A tyrosine on one strand of the target, a flavin reductase-like domain-containing protein from Alphaproteobacteria, lay against two neighboring CDR-H3 residues of the starting antibody Fv. Every structure and outcome here was computed, and none was measured.

Target sequence: MGTFATGVCVVCARNAYGEAIGMTVNSFSSVSLDPPLVLVCLGEESPRAQAIINAGKFSISMLGETQLGISNHFALPGQGLAGEGMLKDGQSTTPIVPNAASVVECEVETQYPGGDHVILIGRVTHLETNVDVGPLIYYRGAYRKLNGEV

Starting Fv: VH: EVQLQQSGPGLVKPSQTLSLTCAISGDSASIYGETLNWIRQSPSRGLEWLGRTNGAEEPYNDYAVSVKSRITINPDTSKNQFSLQLNSVTPEDTAVYYCARGTVDPFSDSGTLGMDVWGQGTMVTVSS VL: QAVVTQPASVSGSPGQSITISCTGTSSDVGRLDYVSWYQQHPGKAPKLIIYEDSKRPSGISYRFSGSKSGNTASLTISGLQAEDEANYYCSSDGREISFGGGTKVTVL

Predicted structure:
């Protein structure tokens, strides 16, 4: 799978204690325009995945090319707690990554089993795009930047 | 094989700054994208994690609460190194200091590994 | 305090299995996150033997196994050998990394 280049995303929510959490993933996809739906796949046994699902609201931040530090932070094992200043409230009060290339805020629409993962469907309630921010890319086991147009 | 090599003085006077450097070497080794940690060990306190940074242009640091006001960890991707500075040291800071790398796999079920490569250790004594 | 508790020592005979416990507290600072285990021989740096509760890095013997249930993690060493005599540390790998006090394993 390392030969399939992806963006890098952080899925954010508030846990049952009201704390902002995040989880680094690359399993984002658009699903539908009307209603506006997206998906993300989360490890079934991950405590963070369960916290995100149980929150009922979440965000997906598509990271910018200089944001691998945030990617690494939310990839660390543990509860996925944000460091100071890493996240801010989005328009729905759901945590988001500031200055990301783009952000969607979602309500949980439904979920499906996907083997050892859960396919989480989100209904988009807010969208923000930062057109001047290039995306963070992951390819062949390494973080990368876009190199230009073909 | 990836190796971490530590350098820095082993004796520091009280109230001064302890400074250590950790260099990554090995075929194709790089700090870019890695988590980069400092840990210390003393008989009275055992192993104590001090903090980490990222091998990144815009690194994010996490520091142990016990040292947060005195610690700085900086990566230097151009030199494949990262550093520790601990200000205002006292004899209680006497310990063996280790650097350690955590390899990040951001999308696998194994996630971020523990600290899988350690430096050799540097004994630092804080004494007049 | 953020205390991850281990027994001070465990002993066993060659060929036996031993288990080392690692217990957090239920308080605001003692909740276990993902657990790692480290082996440290005298004069050497710690060596990672288990991460993410139960996973082994490449090159670590299957004789080492980890598990976690509730707020207690366990390291089991089966087929105990003389070279397993060392200190063993668990860590709770959250935003801060919290080490246990270490367990000295003696092979009788």
């Amino acid at each position: 799978m390392g030969t399939f280049a992806t963006g890098v995303c952080v899925v954010c929510a508030r846990n049952a204690y009201g704390e902002a959490i995040g989880m680094t993933v690359n399993s984002f996809s658009s699903v539908s325009l009307d209603p506006p739906l997206v998906l993300v796949c989360l490890g079934e046994e991950s405590p963070r995945a369960q916290a995100i699902i149980n929150a009922g609201k979440f965000s997906i931040s598509m990271l910018g090319e200089t944001q691998l530090g945030i990617s690494n932070h939310f990839a660390l094992p543990g509860q996925g707690l944000a460091g100071e200043g890493m996240l801010k409230d989005g328009q729905s009060t759901t945590p988001i990554v500031p200055n990301a290339a783009s952000v969607v805020e979602c309500e949980v629409e439904t979920q499906y089993p996907g083997g050892d993962h859960v396919i989480l469907i989100g209904r988009v309630t807010h969208l923000e795009t930062n057109v001047d921010v290039g995306p963070l890319i992951y390819y062949r086991g390494a973080y990368r930047k876009l190199n230009g147009e073909v | 094989e990836v190796q971490l090599q530590q350098s820095g003085p082993g004796l520091v006077k009280p109230s001064q700054t302890l400074s250590l450097t950790c260099a990554i070497s090995g075929d194709s080794a790089s700090i870019y994208g890695e988590t980069l940690n400092w840990i210390r060990q003393s008989p009275s306190r055992g192993l104590e994690w001090l903090g980490r940074t990222n091998g990144a242009e815009e690194p994010y640091n996490d520091y142990a609460v016990s040292v947060k006001s005195r610690i700085t960890i900086n990566p230097d991707t151009s030199k494949n190194q990262f550093s520790l500075q601990l200000n205002s040291v006292t004899p209680e800071d006497t310990a063996v200091y280790y650097c350690a790398r955590g390899t990040v796999d951001p999308f696998s079920d194994s996630g971020t590994l523990g600290m899988d490569v350690w430096g050799q250790g540097t004994m630092v004594t804080v004494s007049s | 305090q953020a205390v991850v508790t281990q027994p001070a020592s465990v002993s066993g005979s060659p060929g036996q299995s031993i288990t080392i416990s690692c217990t957090g507290t239920s308080s605001d600072v003692g909740r276990l996150d993902y657990v790692s285990w480290y082996q440290q021989h005298p004069g050497k740096a710690p060596k990672l033997i288990i991460y993410e509760d139960s996973k082994r890095p490449s090159g670590i013997s299957y004789r080492f196994s980890g598990s976690k249930s509730g707020n207690t993690a366990s390291l089991t060493i089966s087929g105990l050998q003389a070279e397993d005599e060392a200190n063993y540390y668990c860590s709770s790998d959250g935003r801060e990394i919290s080490f246990g006090g270490g367990t000295k394993v003696t092979v009788l």

Numbering runs sequentially along each chain. Antibody residues are marked heavy or light; all others, including that tyrosine, Tyr138, are the target's. Each candidate was built on the best design so far and compared with it.

The first candidate had methionine in place of heavy Phe107 and lysine in place of light Arg31. Predicted affinity fell. The CDR-H3 phenylalanine had rested against Val8, Thr24, Val25, Asn26 and Tyr138, whereas methionine reached only the last two. A flexible chain may fill this patch less well than a ring. Light position 31 made no lasting contact either way.

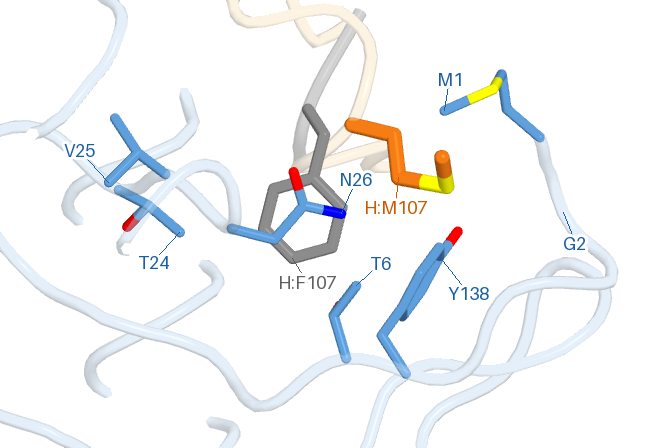
Methionine (orange) in place of heavy Phe107 (gray), with target residues including Val25, Asn26 and Tyr138 in blue. Each close-up shows one of several predicted models, with close polar atoms joined by dashes; a bond that most other predictions lack is treated as absent in the text.

Next came isoleucine in place of heavy Phe107 and valine in place of heavy Thr112. Predicted affinity was essentially unchanged, and neither mutation was kept. Isoleucine also retained only Asn26 and Tyr138, while valine held Pro77 but lost Leu76. Shrinking the footprint at heavy 107 therefore cannot by itself explain the methionine result.

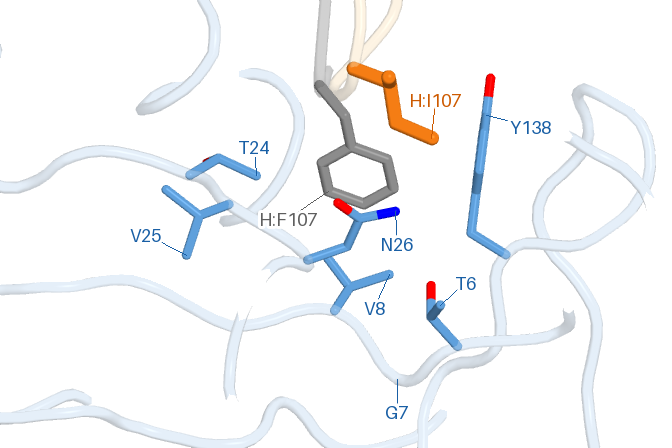
Isoleucine in place of heavy Phe107, near target Val8, Asn26 and Tyr138.

With tyrosine in place of heavy Arg52, the Fv was far less likely to bind, by the model. This CDR-H2 arginine had leaned on Leu76, and the mutant could not be placed reliably on the target. A stiff ring perhaps could not follow the path of arginine's long, flexible chain.

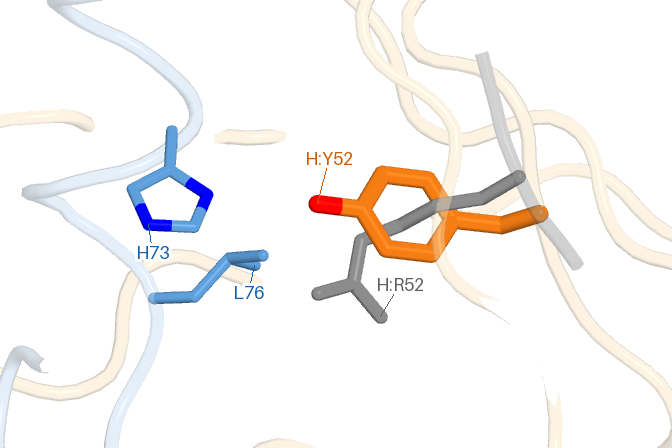
Tyrosine in place of heavy Arg52, beside target His73 and Leu76.

Isoleucine in place of heavy Tyr60 came with glutamate in place of heavy Asp109. Predicted affinity rose sharply, making this the best design so far. Tyrosine had touched only Met86, and isoleucine added Gly69 and Ile70, suggesting that a compact hydrophobic side chain sat well against that helix. Neither acid at heavy 109 had a consistent partner, though the pairing leaves the credit unassigned.

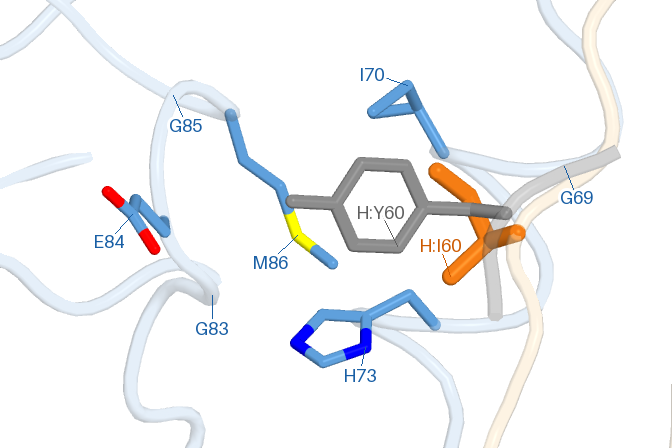
Isoleucine in place of heavy Tyr60, facing target Gly69, Ile70 and Met86.

The next candidate combined lysine in place of heavy Tyr32 with valine in place of heavy Ala56. Predicted affinity decreased steeply. The CDR-H1 tyrosine had lain against Leu68 and Tyr143, where lysine found no lasting contact, while valine still met Leu68. A charge near these largely nonpolar side chains, or extra bulk at heavy 56, could have been responsible.

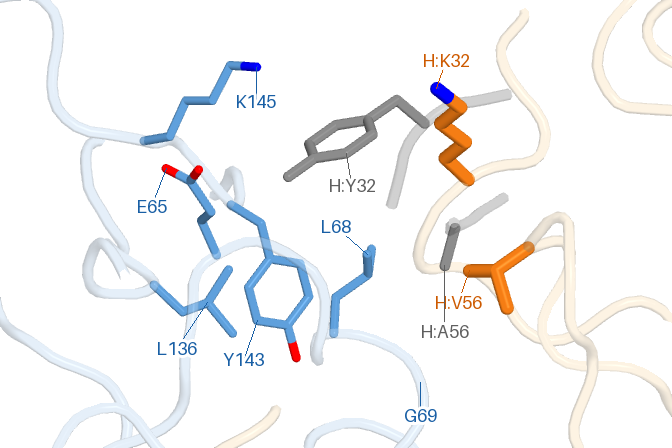
Lysine in place of heavy Tyr32 and valine in place of heavy Ala56, around target Leu68 and Tyr143.

Leucine in place of heavy Gly33, together with alanine in place of heavy Ile60, left the Fv much less likely to bind, by the model. No dependable arrangement of the complex emerged. Glycine had skimmed Leu68, Asn72 and Tyr143, so leucine may have lacked room, and alanine was probably too short to cover Gly69, Ile70 and Met86.

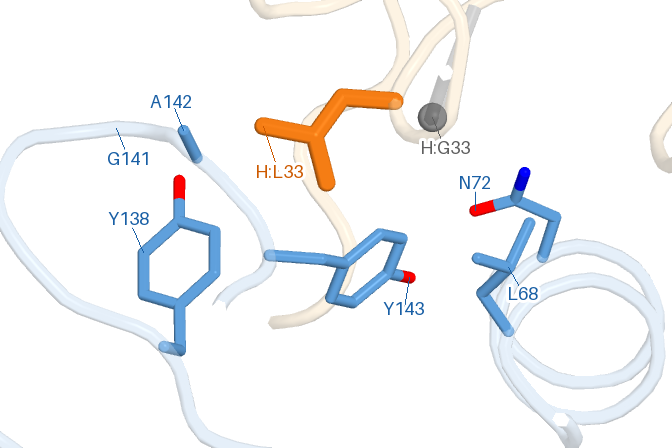
Leucine in place of heavy Gly33, near target Leu68, Asn72 and Tyr143.

Another candidate carried glycine in place of heavy Ala56 and glutamate in place of light Asp93. Predicted affinity fell a long way. Alanine had sat against Leu68, which glycine only grazed, and heavy Tyr32 lost Tyr143. Both acids at light 93 merely brushed Pro77. Losing the methyl group, and perhaps loosening CDR-H2, may have outweighed new hydrogen bonds elsewhere to Asn72 and His73.

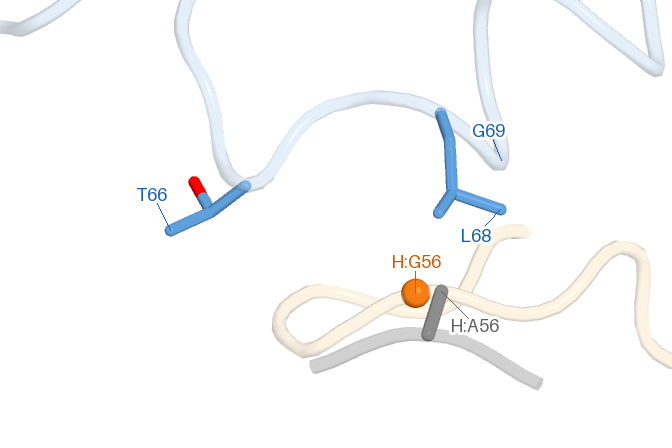
Glycine in place of heavy Ala56, beside target Thr66, Leu68 and Gly69.

Phenylalanine in place of light Arg95 left predicted affinity about level, and was not carried forward. The ring settled against His73 and Leu76, which this CDR-L3 arginine had hardly reached, and heavy Glu109 gained Met23 and Ser46. However, light Tyr34 let go of Pro77, so gains and losses may have canceled.

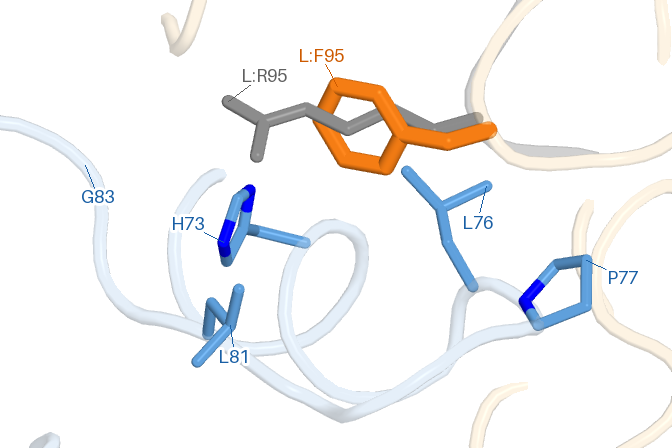
Phenylalanine in place of light Arg95, near target His73, Leu76 and Pro77.

With histidine in place of heavy Asn54 and glycine in place of heavy Leu113, predicted affinity decreased. Histidine lay against Asn72 and hydrogen-bonded to it, where asparagine had made only glancing contacts. Heavy 113 had no regular partner before or after. The contacts do not explain the decline, although glycine could have made CDR-H3 floppier.

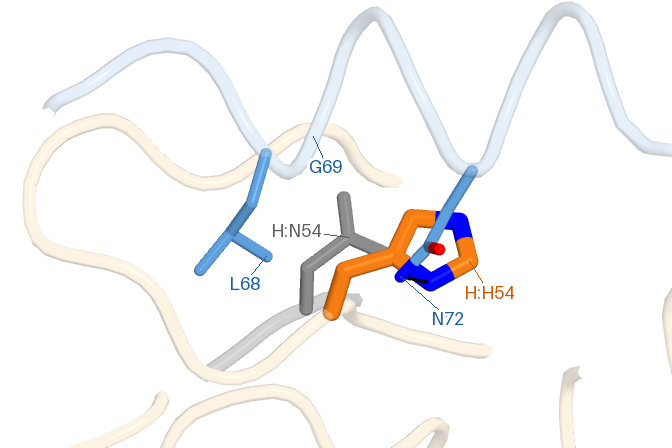
Histidine in place of heavy Asn54, beside target Leu68, Gly69 and Asn72.

Leucine in place of heavy Gly114 was paired with arginine in place of light Tyr34. Predicted affinity increased, and both mutations joined the best design so far. Leucine reached Pro77, which glycine had not, and arginine kept the tyrosine's contact with it. Heavy Gly33 and heavy Asn54 also gained hydrogen bonds to Asn72 and the Gly69 backbone, respectively. Fuller enclosure of the nonpolar proline ring plausibly helped, but neither mutation was tested alone.

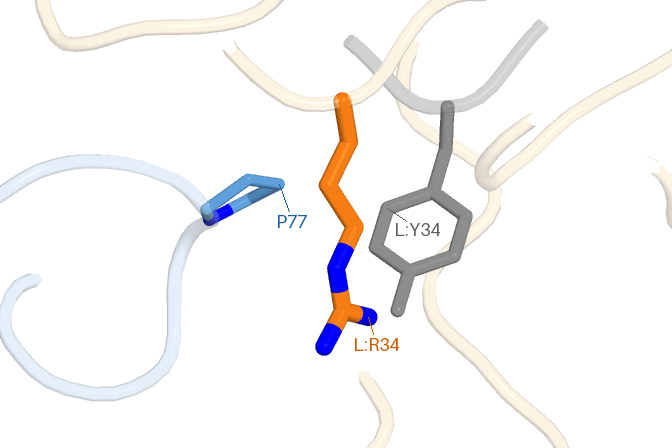
Arginine in place of light Tyr34, next to target Pro77.

Isoleucine in place of heavy Tyr32 made the Fv more likely to bind, by the model, and was kept. Isoleucine only brushed Leu68, less contact than tyrosine had made, and heavy Glu57 lost its salt bridge to Lys145. Meanwhile heavy Asn54 closed on Asn72 and heavy Val104 on Leu76. The benefit seemed indirect, with a smaller uncharged residue perhaps letting neighboring loops settle.

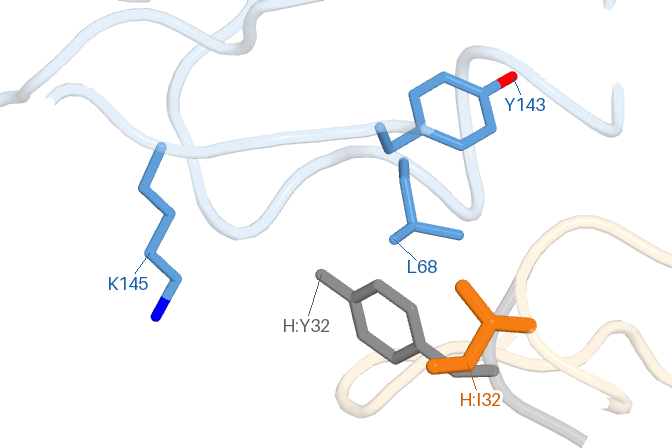
Isoleucine in place of heavy Tyr32, near target Leu68, Tyr143 and Lys145.

Then came tyrosine in place of heavy Ile60 and arginine in place of heavy Glu109. Predicted affinity fell. Tyrosine retained Gly69, Ile70 and Met86 but lost His73, which isoleucine had by then reached. Glutamate had come to form a salt bridge with Arg48 and to touch Pro77, and arginine did neither. Repulsion from Arg48 is a reasonable suspect, alongside a poorer fit at heavy 60.

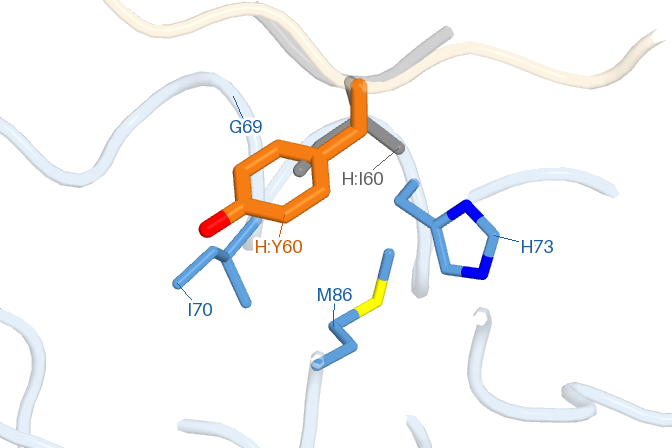
Tyrosine in place of heavy Ile60, facing target Gly69, Ile70, His73 and Met86.

Arginine in place of heavy Glu58 produced no real change in predicted affinity and was set aside. It rested on Thr66, which glutamate had only grazed. Tolerance of a charge reversal suggested that this CDR-H2 position contributed little.

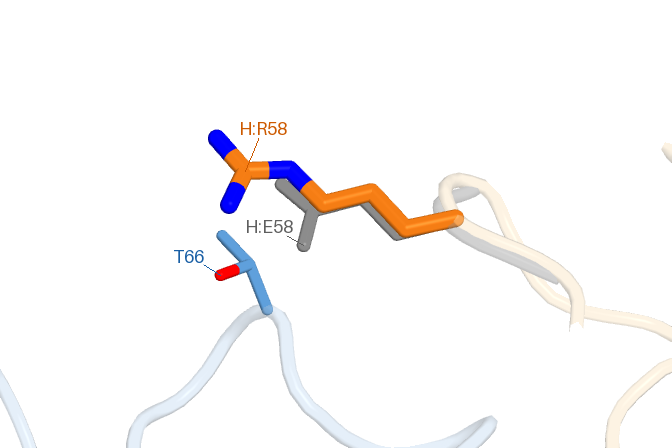
Arginine in place of heavy Glu58, beside target Thr66.

Given tryptophan in place of heavy Phe107, predicted affinity decreased drastically. Tryptophan abandoned all five of phenylalanine's partners for Ser27, Cys41 and His117, while heavy Val104, Pro106 and Glu109 each lost a contact. The double ring was probably too large for the original spot and displaced CDR-H3.

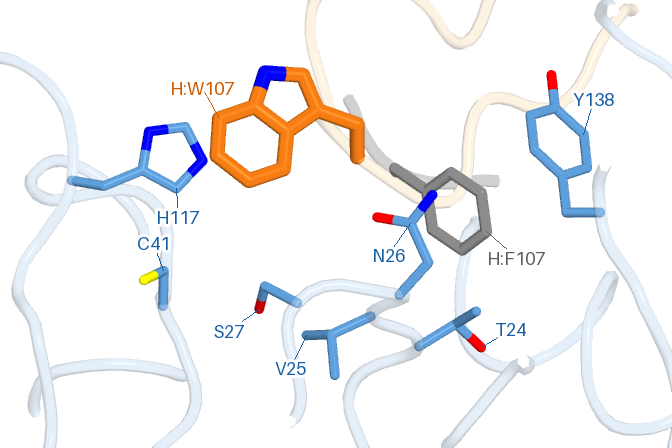
Tryptophan in place of heavy Phe107, among target Asn26, Ser27, Cys41, His117 and Tyr138.

The best design overall carried heavy Ile32, Ile60, Glu109 and Leu114, plus light Arg34. By the model, it was far more likely to bind than the starting Fv, with a confidently predicted interface.

Final Fv: VH: EVQLQQSGPGLVKPSQTLSLTCAISGDSASIIGETLNWIRQSPSRGLEWLGRTNGAEEPINDYAVSVKSRITINPDTSKNQFSLQLNSVTPEDTAVYYCARGTVDPFSESGTLLMDVWGQGTMVTVSS VL: QAVVTQPASVSGSPGQSITISCTGTSSDVGRLDRVSWYQQHPGKAPKLIIYEDSKRPSGISYRFSGSKSGNTASLTISGLQAEDEANYYCSSDGREISFGGGTKVTVL

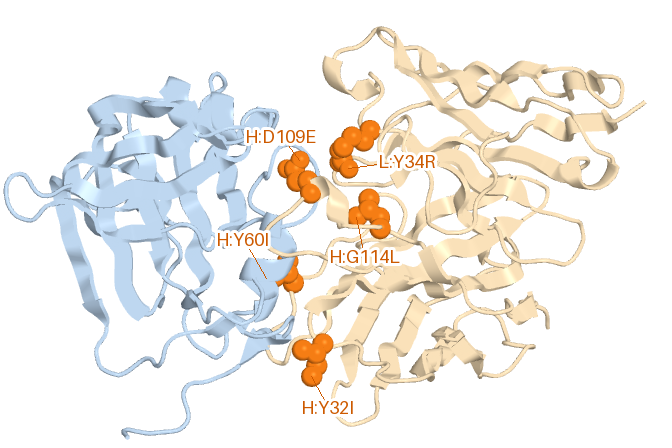
The final complex, with the target pale blue, the Fv pale orange and side chains that differ from the start as orange spheres.

For this target, the predictions favored close packing with side chains of moderate size. The patch around Val8, Val25 and Tyr138 took phenylalanine at heavy 107, with isoleucine tolerated in one pairing, and heavy Pro106 covered Tyr138 and Tyr143. The helix from Leu68 to His73 suited isoleucine at heavy 60 and 32, small residues at heavy 33 and 56 (glycine and alanine), and asparagine at heavy 54. Leu76 and Pro77 were covered by heavy Arg52, Val104 and Thr112 and light Arg34, while Arg48 paired with an acid at heavy 109.

The clearest things to avoid were tryptophan at heavy 107 and tyrosine at heavy 52. Paired mutations also cautioned, less firmly, against bulk at heavy 33, lysine at heavy 32, resizing heavy 56, alanine or tyrosine at heavy 60, and a positive charge at heavy 109.